Designing a minibinder against an integrase from the Rhizobium/Agrobacterium group

The target is an integrase from the Rhizobium/Agrobacterium group, and the chain used here may be only one domain of it. Integrases are enzymes that cut and rejoin DNA. The binder is a 66-residue minibinder whose two helices both face the target.

Target sequence: MSRLAKLEKAWVKASAEERLLFLKRVATQDVDLWSAIDPDRQQLIADGRYLLPSTVTRIERIMAKRSIRPDEVTAEIGFPGEGKTLIRALAKGASLRLAMVKALDAWLKRQALRGS

Starting binder sequence: SQELTERIWLLLWRILKRAIRAISRFFRRRGGGEEDEEEEEEEEDRMIDIVYRQYDRLRERVRRNQ

The predicted pose of the binder on its target:
């Protein structure tokens, strides 16, 4: 039996929880393999509270394409009224709360699924 | 057209960013913990709000004339 066949047999017999734990372990221990499967899921958008320059560009392009303002972005991510906070982060590299960075990360993934 | 709107948006946005960075350079201070630093940050934020409102009004006028 080939090594691939042994893996497939074990996978078929594994519980849903065992499969989840296995995938988490692979994603942690074999970053190159995980990146090959879904490279966009492994990329950081920020250094802590500070958006990376590439992230700023991605957000700006989405705002331009959808004709939306920073206040509309922050409303979509669950932070209505925080438009000035996002403006300062985009324009002069001001820090964001970690919850807002996490929400922007999720928002960027949703924009990628829209095909933009 | 959508492409023209995107180009105009990005141009106006870049102008806004330059203005915001110029405002920040004007208010830039070194030396943490000073009470004047908080007052200067509030004044900087007010000036940024002013330039953003002008940018948004201009963007809206350009959008309407298309």
């Amino acid at each position: 039996m080939s090594r691939l066949a042994k893996l497939e047999k074990a996978w078929v017999k594994a519980s849903a929880e065992e499969r989840l734990l296995f995938l988490k372990r692979v994603a942690t221990q074999d970053v190159d393999l995980w990146s090959a499967i879904d490279p966009d899921r492994q990329q950081l958008i920020a250094d802590g509270r500070y958006l990376l320059p590439s992230t700023v560009t991605r957000i700006e392009r989405i705002m331009a394409k959808r004709s939306i303002r920073p206040d509309e972005v922050t409303a979509e991510i669950g932070f209505p009224g925080e438009g000035k906070t996002l403006i300062r982060a985009l324009a002069k590299g001001a820090s964001l709360r970690l919850a807002m960075v996490k929400a922007l990360d999720a928002w960027l993934k949703r924009q990628a699924l829209r095909g933009s | 057209s959508q492409e023209l709107t995107e180009r105009i948006w990005l141009l106006l946005w870049r102008i806004l960013k330059r203005a915001i960075r110029a405002i920040s350079r004007f208010f830039r201070r070194r030396g943490g913990g000073e009470e004047d630093e908080e007052e200067e940050e509030e004044e900087e934020d007010r000036m940024i709000d002013i330039v953003y409102r002008q940018y948004d009004r201009l963007r809206e006028r350009v959008r309407r004339n298309q």

The site is built from helices and a short loop. Glu60, Met63, Ala64 and Lys65 lie on one helical stretch, Ser67, Ile68 and Arg69 form the loop, and Pro70, Asp71 and Glu72 follow it. A further helical stretch supplies Lys84, Ile87, Arg88, Leu90, Ala91 and Lys92. The surface is therefore mixed: small greasy patches ringed by charge, much of it positive. In the starting model, binder helix 1 lays Trp9, Leu10, Trp13 and Ile20 over the greasy patches, while helix 2 offers Glu44, Asp45 and Asp56 to the basic residues. No laboratory measurements enter this account; the structures and the effects on binding are all computed predictions.

Trial 1. The replacements are Arg21→Lys on helix 1 and Glu44→Arg on helix 2. Together they are far inferior to the starting design by the score, so the starting design remains the current lead. Arg21 had hydrogen-bonded through its side chain to the backbone of target Ala91, and Glu44 had formed a salt bridge with target Lys92. The modelled complex is now too uncertain to read contacts from. Arg44 would put positive charge near Lys92, a likely penalty, but the two replacements are not separated.

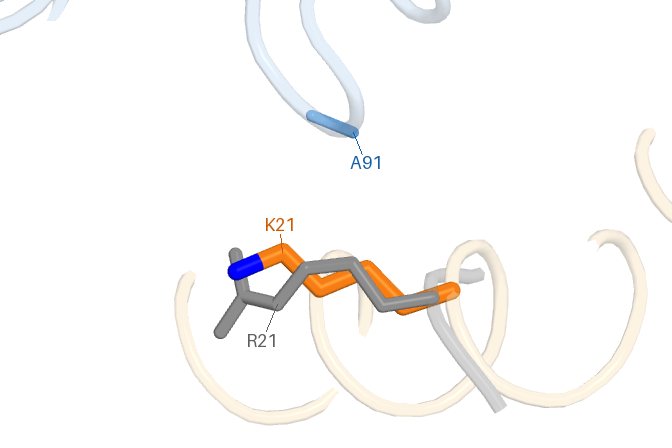
Arg21→Lys, with the old side chain in gray, the new one in orange and target Ala91 in blue. Dashes in these pictures mark polar contacts in a single prediction; the text counts only contacts that most of the models share.

Trial 2. One replacement, Thr5→Ile, falls near the start of helix 1. By the score it is superior to the current lead, and Ile5 is carried forward. Thr5 had no lasting contact with the target; Ile5 only grazes target Ser67. Elsewhere, Trp13 gains packing on Ile87, Ile20 gains Lys92 and Glu40 gains a salt bridge with Lys92, while Trp9 loses Met63. So small a direct contact does not obviously explain the gain.

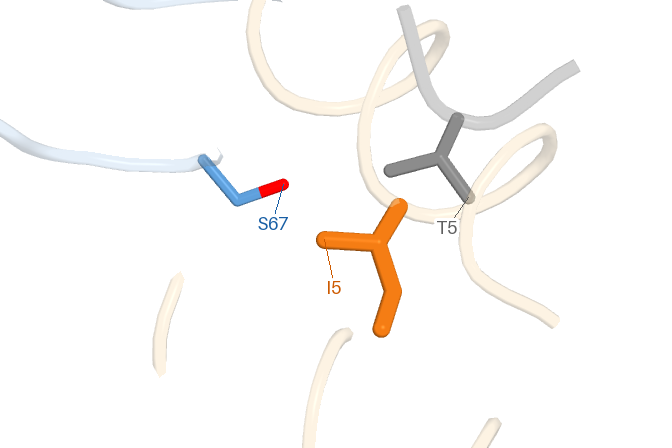
Thr5→Ile, shown with target Ser67.

Trial 3. On helix 2, Tyr52→Ile is the only replacement. The result is far inferior by the score, and Tyr52 stays in the current lead. Tyr52 had packed on target Arg69, Pro70 and Asp71 and hydrogen-bonded to Asp71. Ile52 turns up against Lys84 and Ile87 instead, and the salt bridges from Glu40 to Lys92 and from Glu44 to Arg88 disappear. Ile cannot make the side-chain hydrogen bond that Tyr made, which may be part of the cost.

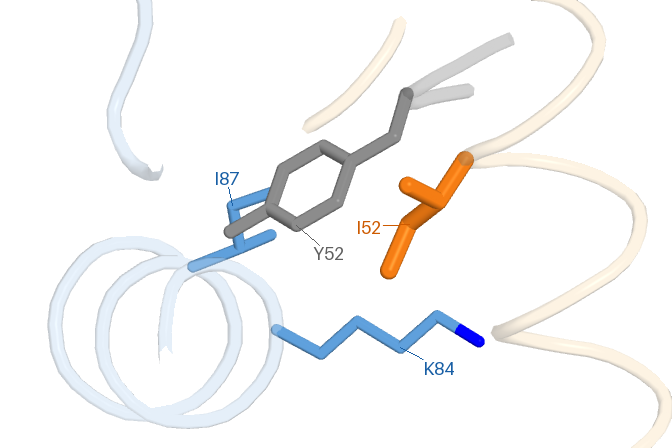
Tyr52→Ile, with the old binder laid onto the new pose, beside target Lys84 and Ile87.

Trial 4. Two replacements are made together: Ile5→Phe on helix 1 and Ile48→Leu on helix 2. The pair is inferior to the current lead by the score and is not kept. Phe5 loses the light touch on target Ser67, whereas Leu48 packs on Lys84 and Ile87 just as Ile48 did. The contacts change only at position 5, but that is too little to assign the loss to either replacement.

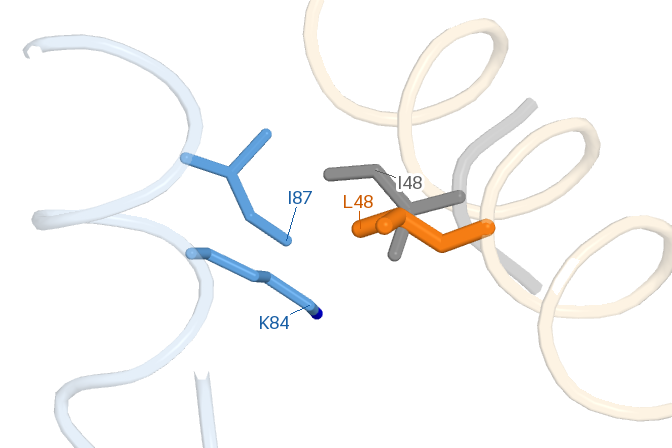
Ile48→Leu, shown with target Lys84 and Ile87.

Trial 5. Lys17→His changes a helix 1 residue beside an acidic spot on the target. By the score it is inferior, so Lys17 is retained. Lys17 had paired its charge with target Glu60 while packing on Ala91. His17 still packs on Ala91 but has no salt bridge. Histidine is often uncharged near neutral pH, so weaker attraction to Glu60 is a reasonable inference.

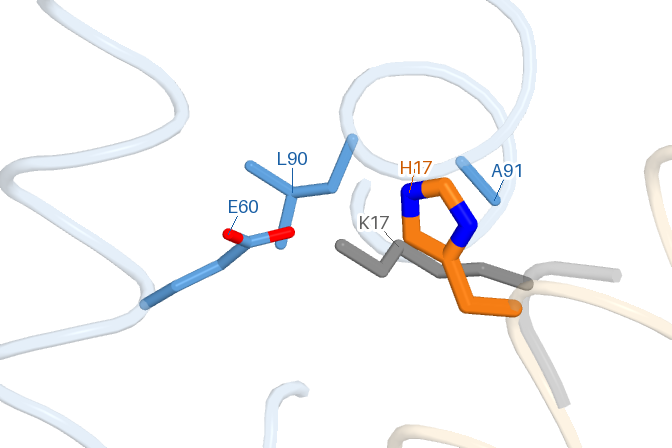
Lys17→His, shown with target Glu60, Leu90 and Ala91.

Trial 6. Ile20→Trp places a large aromatic side chain on helix 1. It scores level with the current lead, neither superior nor inferior, and Ile20 stays. Ile20 had packed on target Ala91 and Lys92; Trp20 covers Lys84, Ile87, Arg88 and Lys92. Ser24 gains a hydrogen bond to Lys92, but the salt bridges from Glu40 and Glu44 to Lys92 and from Asp45 to Arg88 are lost. Perhaps the broader packing offsets the missing charge pairs.

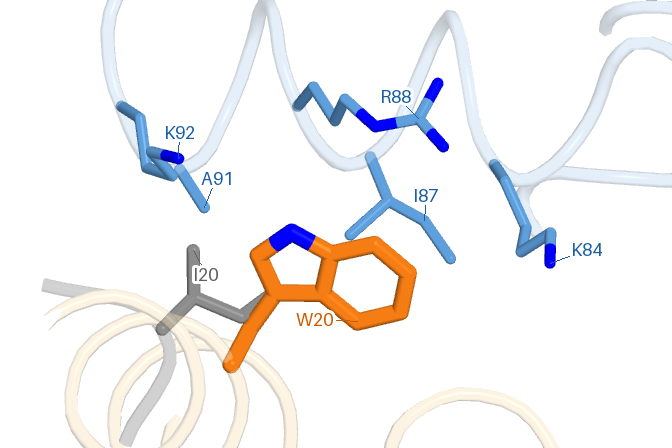
Ile20→Trp, shown with target Lys84, Ile87, Arg88, Ala91 and Lys92.

Trial 7. Position 17 changes again, this time as Lys17→Asp. This replacement is far inferior by the score, and the current lead keeps Lys17. The lead's salt bridge to target Glu60 and its packing on Ala91 have no readable counterpart, because the model no longer places the binder with confidence. Asp17 would set a negative charge near the negative Glu60, and that repulsion probably contributes.

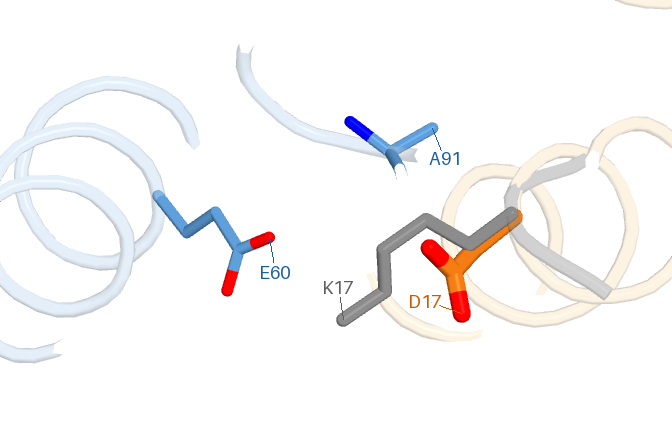
Lys17→Asp, shown with target Glu60 and Ala91.

Trial 8. Ile5→Pro on helix 1 is combined with Tyr55→Phe on helix 2. By the score the combination is far inferior, and neither replacement is kept. Pro5 loses the touch on target Ser67, and Phe55 loses Tyr55's packing on Arg69. Trp13 also comes away from Ile87, Ile20 from Lys92, and Glu40 from its salt bridge with Lys92. Trp9 gains Met63, Glu3 gains Ser67 and Arg59 gains Arg69. Proline fits poorly inside a helix, which may matter here, but the two replacements are not told apart.

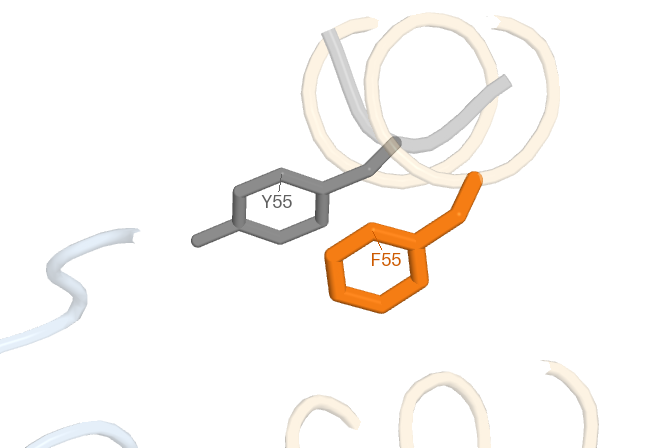
Tyr55→Phe, with the old binder laid onto the new pose; no target residue is close enough to be drawn.

Trial 9. Lys17→Arg swaps one positively charged side chain for another. The score puts it on a par with the current lead, and Lys17 stays. Arg17 keeps both earlier interactions, the salt bridge with target Glu60 and the packing on Ala91. Set beside the His and Asp versions, this suggests that a dependable positive charge is what position 17 needs.

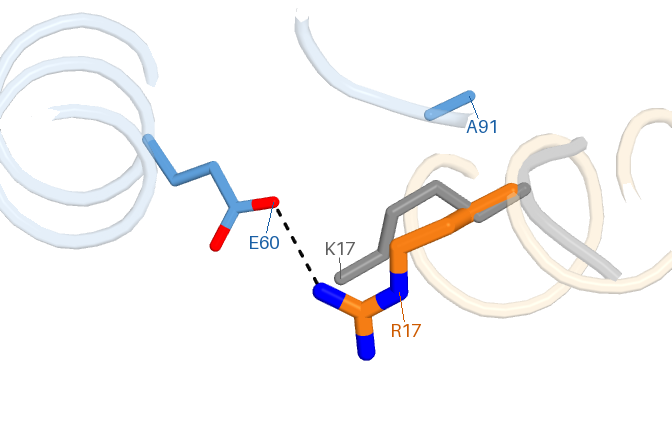
Lys17→Arg, shown with target Glu60 and Ala91.

Trial 10. Leu10→Ile reshapes a greasy side chain on helix 1 without changing its size. It is neither superior nor inferior by the score, so Leu10 remains. Both side chains pack on target Ala64. Since that neighbour is small and nonpolar, either shape plausibly satisfies it.

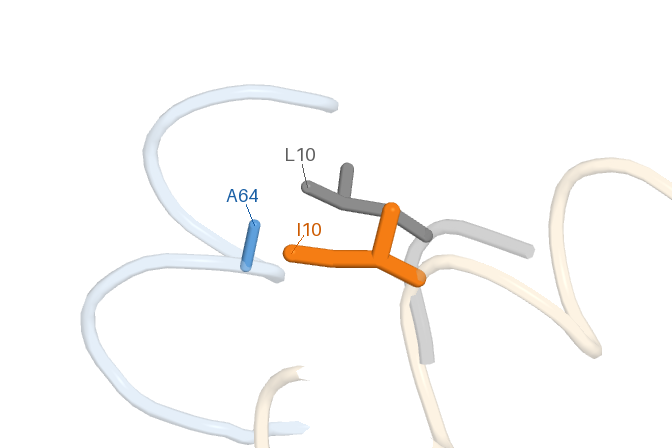
Leu10→Ile, shown with target Ala64.

Trial 11. Leu16→Val on helix 1 is paired with Asp45→Ala on helix 2. The pair is inferior by the score, and the current lead is unchanged. Val16, being shorter, only just reaches target Ile87, on which Leu16 had packed. Ala45 still packs on Lys84 but loses Asp45's salt bridges with Lys84 and Arg88. Less greasy contact and less charge pairing could both contribute; the trial cannot divide the blame.

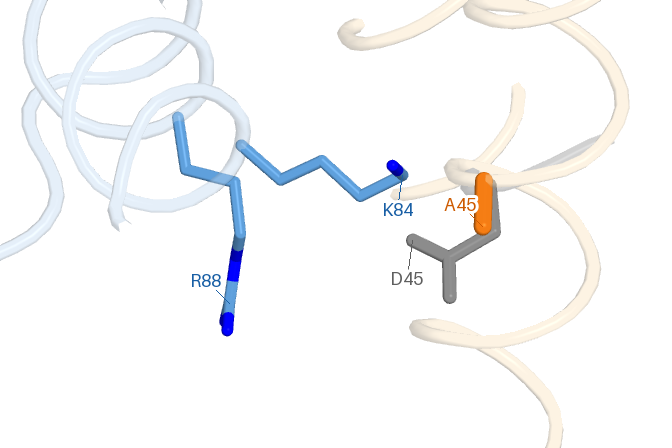
Asp45→Ala, shown with target Lys84 and Arg88.

Trial 12. On helix 2, Glu44→Trp exchanges an acid for a large aromatic ring. By the score it matches the current lead, which keeps Glu44. The salt bridges from Glu44 to target Arg88 and Lys92 give way to packing on Lys84, Ile87 and Arg88. Ser24 gains contact with Lys92 and Glu41 a salt bridge with Lys84, while Glu40 and Asp45 each lose one. Here too, aromatic packing may make up for lost charge pairs.

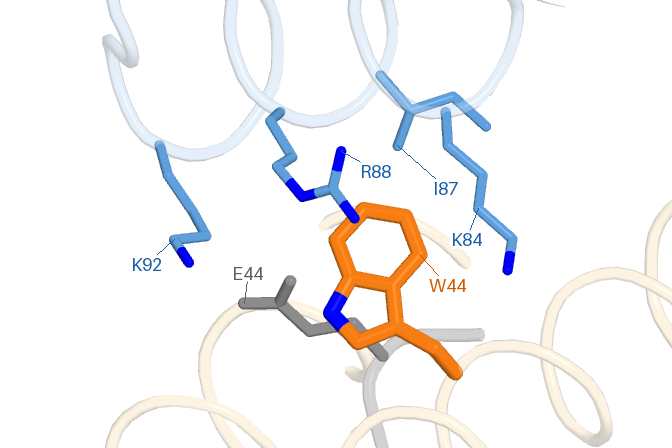
Glu44→Trp, shown with target Lys84, Ile87, Arg88 and Lys92.

Trial 13. Leu10→Ile returns, now together with Ile48→Thr on helix 2. The score finds no real difference from the current lead, and neither replacement is carried forward. Ile10 again packs on target Ala64, and Thr48 still packs on Lys84 and Ile87. Thr is close to Ile in shape though more polar, which may be why the contacts survive.

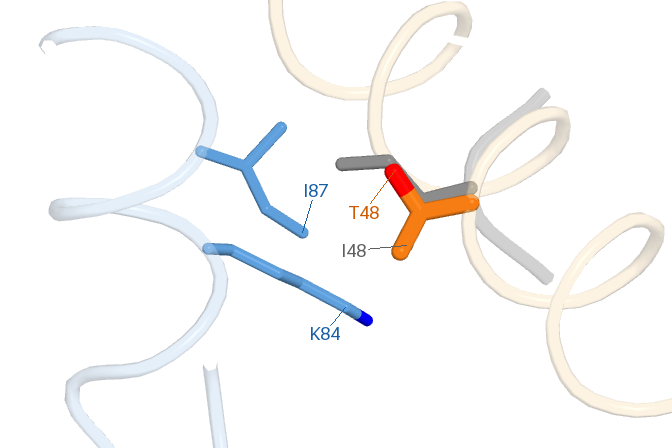
Ile48→Thr, shown with target Lys84 and Ile87.

Trial 14. Ser24→Arg on helix 1 and Glu41→Arg on helix 2 are made together. The pair is superior to the current lead by the score, and both arginines are carried forward. Ser24 had only brushed target Lys92; Arg24 packs on it and hydrogen-bonds through its side chain to its backbone. Position 41 packs on Arg88 before and after. The longer reach of Arg24 is a plausible source of the gain, but the trial does not isolate it from Arg41, whose charge matches that of Arg88.

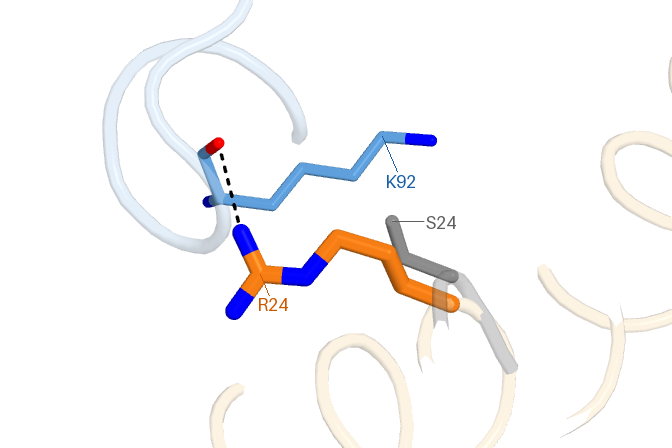
Ser24→Arg, shown with target Lys92.

Trial 15. Trp13→Met changes a central helix 1 residue. It is far inferior by the score, and Trp13 stays. Trp13 had hydrogen-bonded to target Glu60 and packed on Glu60, Met63, Ile87 and Leu90; Met13 holds none of these. Trp9 also loses its hydrogen bonds to the backbones of Met63 and Ile68, though it gains packing on Pro70. Met is smaller and cannot supply Trp's side-chain hydrogen bond, which fits the loss.

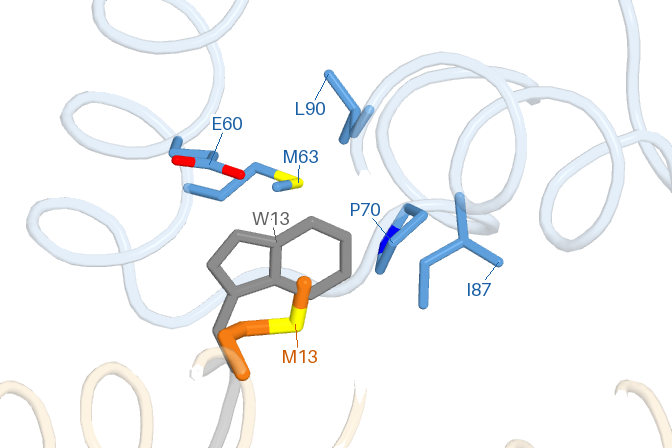
Trp13→Met, shown with target Glu60, Met63, Pro70, Ile87 and Leu90.

Trial 16. Position 52 on helix 2 is revisited with Tyr52→Thr. By the score the outcome is level with the current lead, and Tyr52 is kept. Tyr52 had packed on target Arg69, Pro70, Asp71 and Ile87 and hydrogen-bonded to Asp71; Thr52 merely grazes Arg69. Since Thr loses nearly everything Tyr did, lost contact alone cannot explain why Ile fared so badly. The contacts leave that difference open, and Ile was tested in an earlier lead.

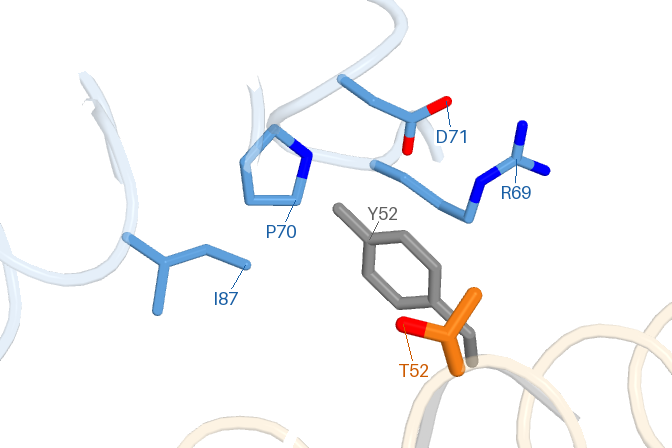
Tyr52→Thr, shown with target Arg69, Pro70, Asp71 and Ile87.

Trial 17. Tyr52→Thr appears again, joined by Arg46→Glu, also on helix 2. This pair is inferior by the score, and the current lead stands. Thr52 has the same faint touch on target Arg69 as before. Position 46 has no lasting target contact with either side chain, although Asp49 gains a salt bridge with Lys84 as Asp45 loses one. Because Thr52 alone was neutral, the loss points to Glu46, but the contacts do not show why.

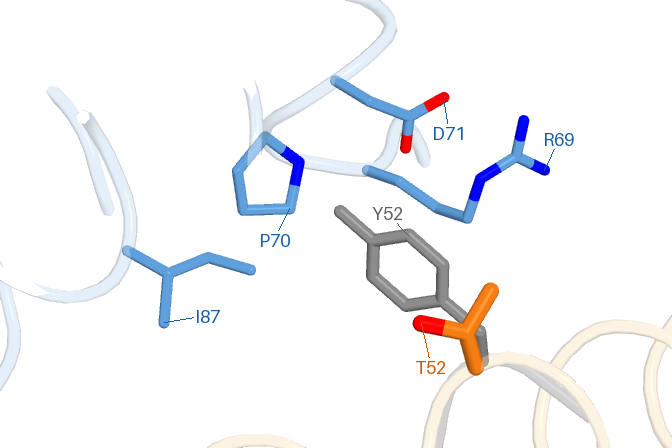
Tyr52→Thr, made alongside Arg46→Glu, shown with target Arg69, Pro70, Asp71 and Ile87.

The overall best is therefore the lead from trial 14, which differs from the start by Thr5→Ile, Ser24→Arg and Glu41→Arg. It is far superior to the starting design by the score, and its interface is modelled with confidence.

Final binder sequence: SQELIERIWLLLWRILKRAIRAIRRFFRRRGGGEEDEEEEREEEDRMIDIVYRQYDRLRERVRRNQ

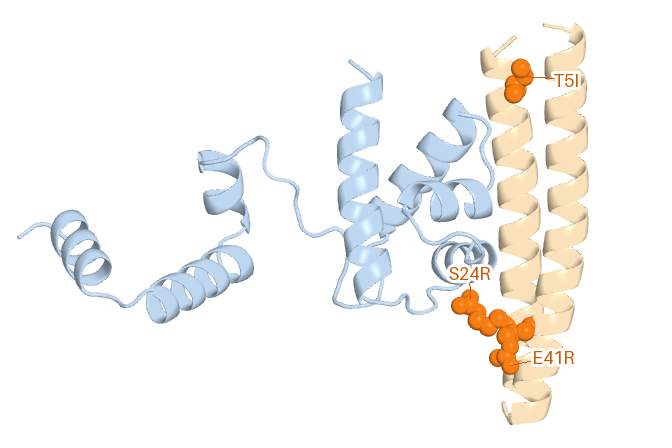
The whole final complex, with the target in pale blue, the binder in pale orange, and Ile5, Arg24 and Arg41 as orange spheres.

What this target wants, as far as the predictions go, is a greasy and aromatic face on helix 1 with well-placed charge around it. Trp13 is the clearest anchor: it spans target Glu60, Met63, Ile87 and Leu90, and Met is a poor substitute. Position 17 favors a positive charge opposite Glu60. Lys and Arg serve equally, His is weaker and Asp is to be avoided. Position 10 needs a modest greasy side chain against Ala64, either Leu or Ile. Position 20 accepts Ile or Trp, and position 5 favors Ile over Thr, though its contact is slight.

Near target Lys84, Arg88 and Lys92, the predictions favor acids or broad aromatic packing on helix 2. Glu and Trp do equally well at position 44, while Arg there belonged to a failing pair. Losing Asp45's charge together with Leu16's bulk is unfavorable, with the shares unknown. Positive charge is not ruled out everywhere in this region: Arg24 and Arg41 improve the prediction as a pair, with Arg24 reaching the backbone of Lys92. Position 48 tolerates Ile or Thr. At position 52, Tyr and Thr are both acceptable and Ile is not, for reasons the contacts leave open. Glu at position 46 looks best avoided, and so, more tentatively, does Pro at position 5.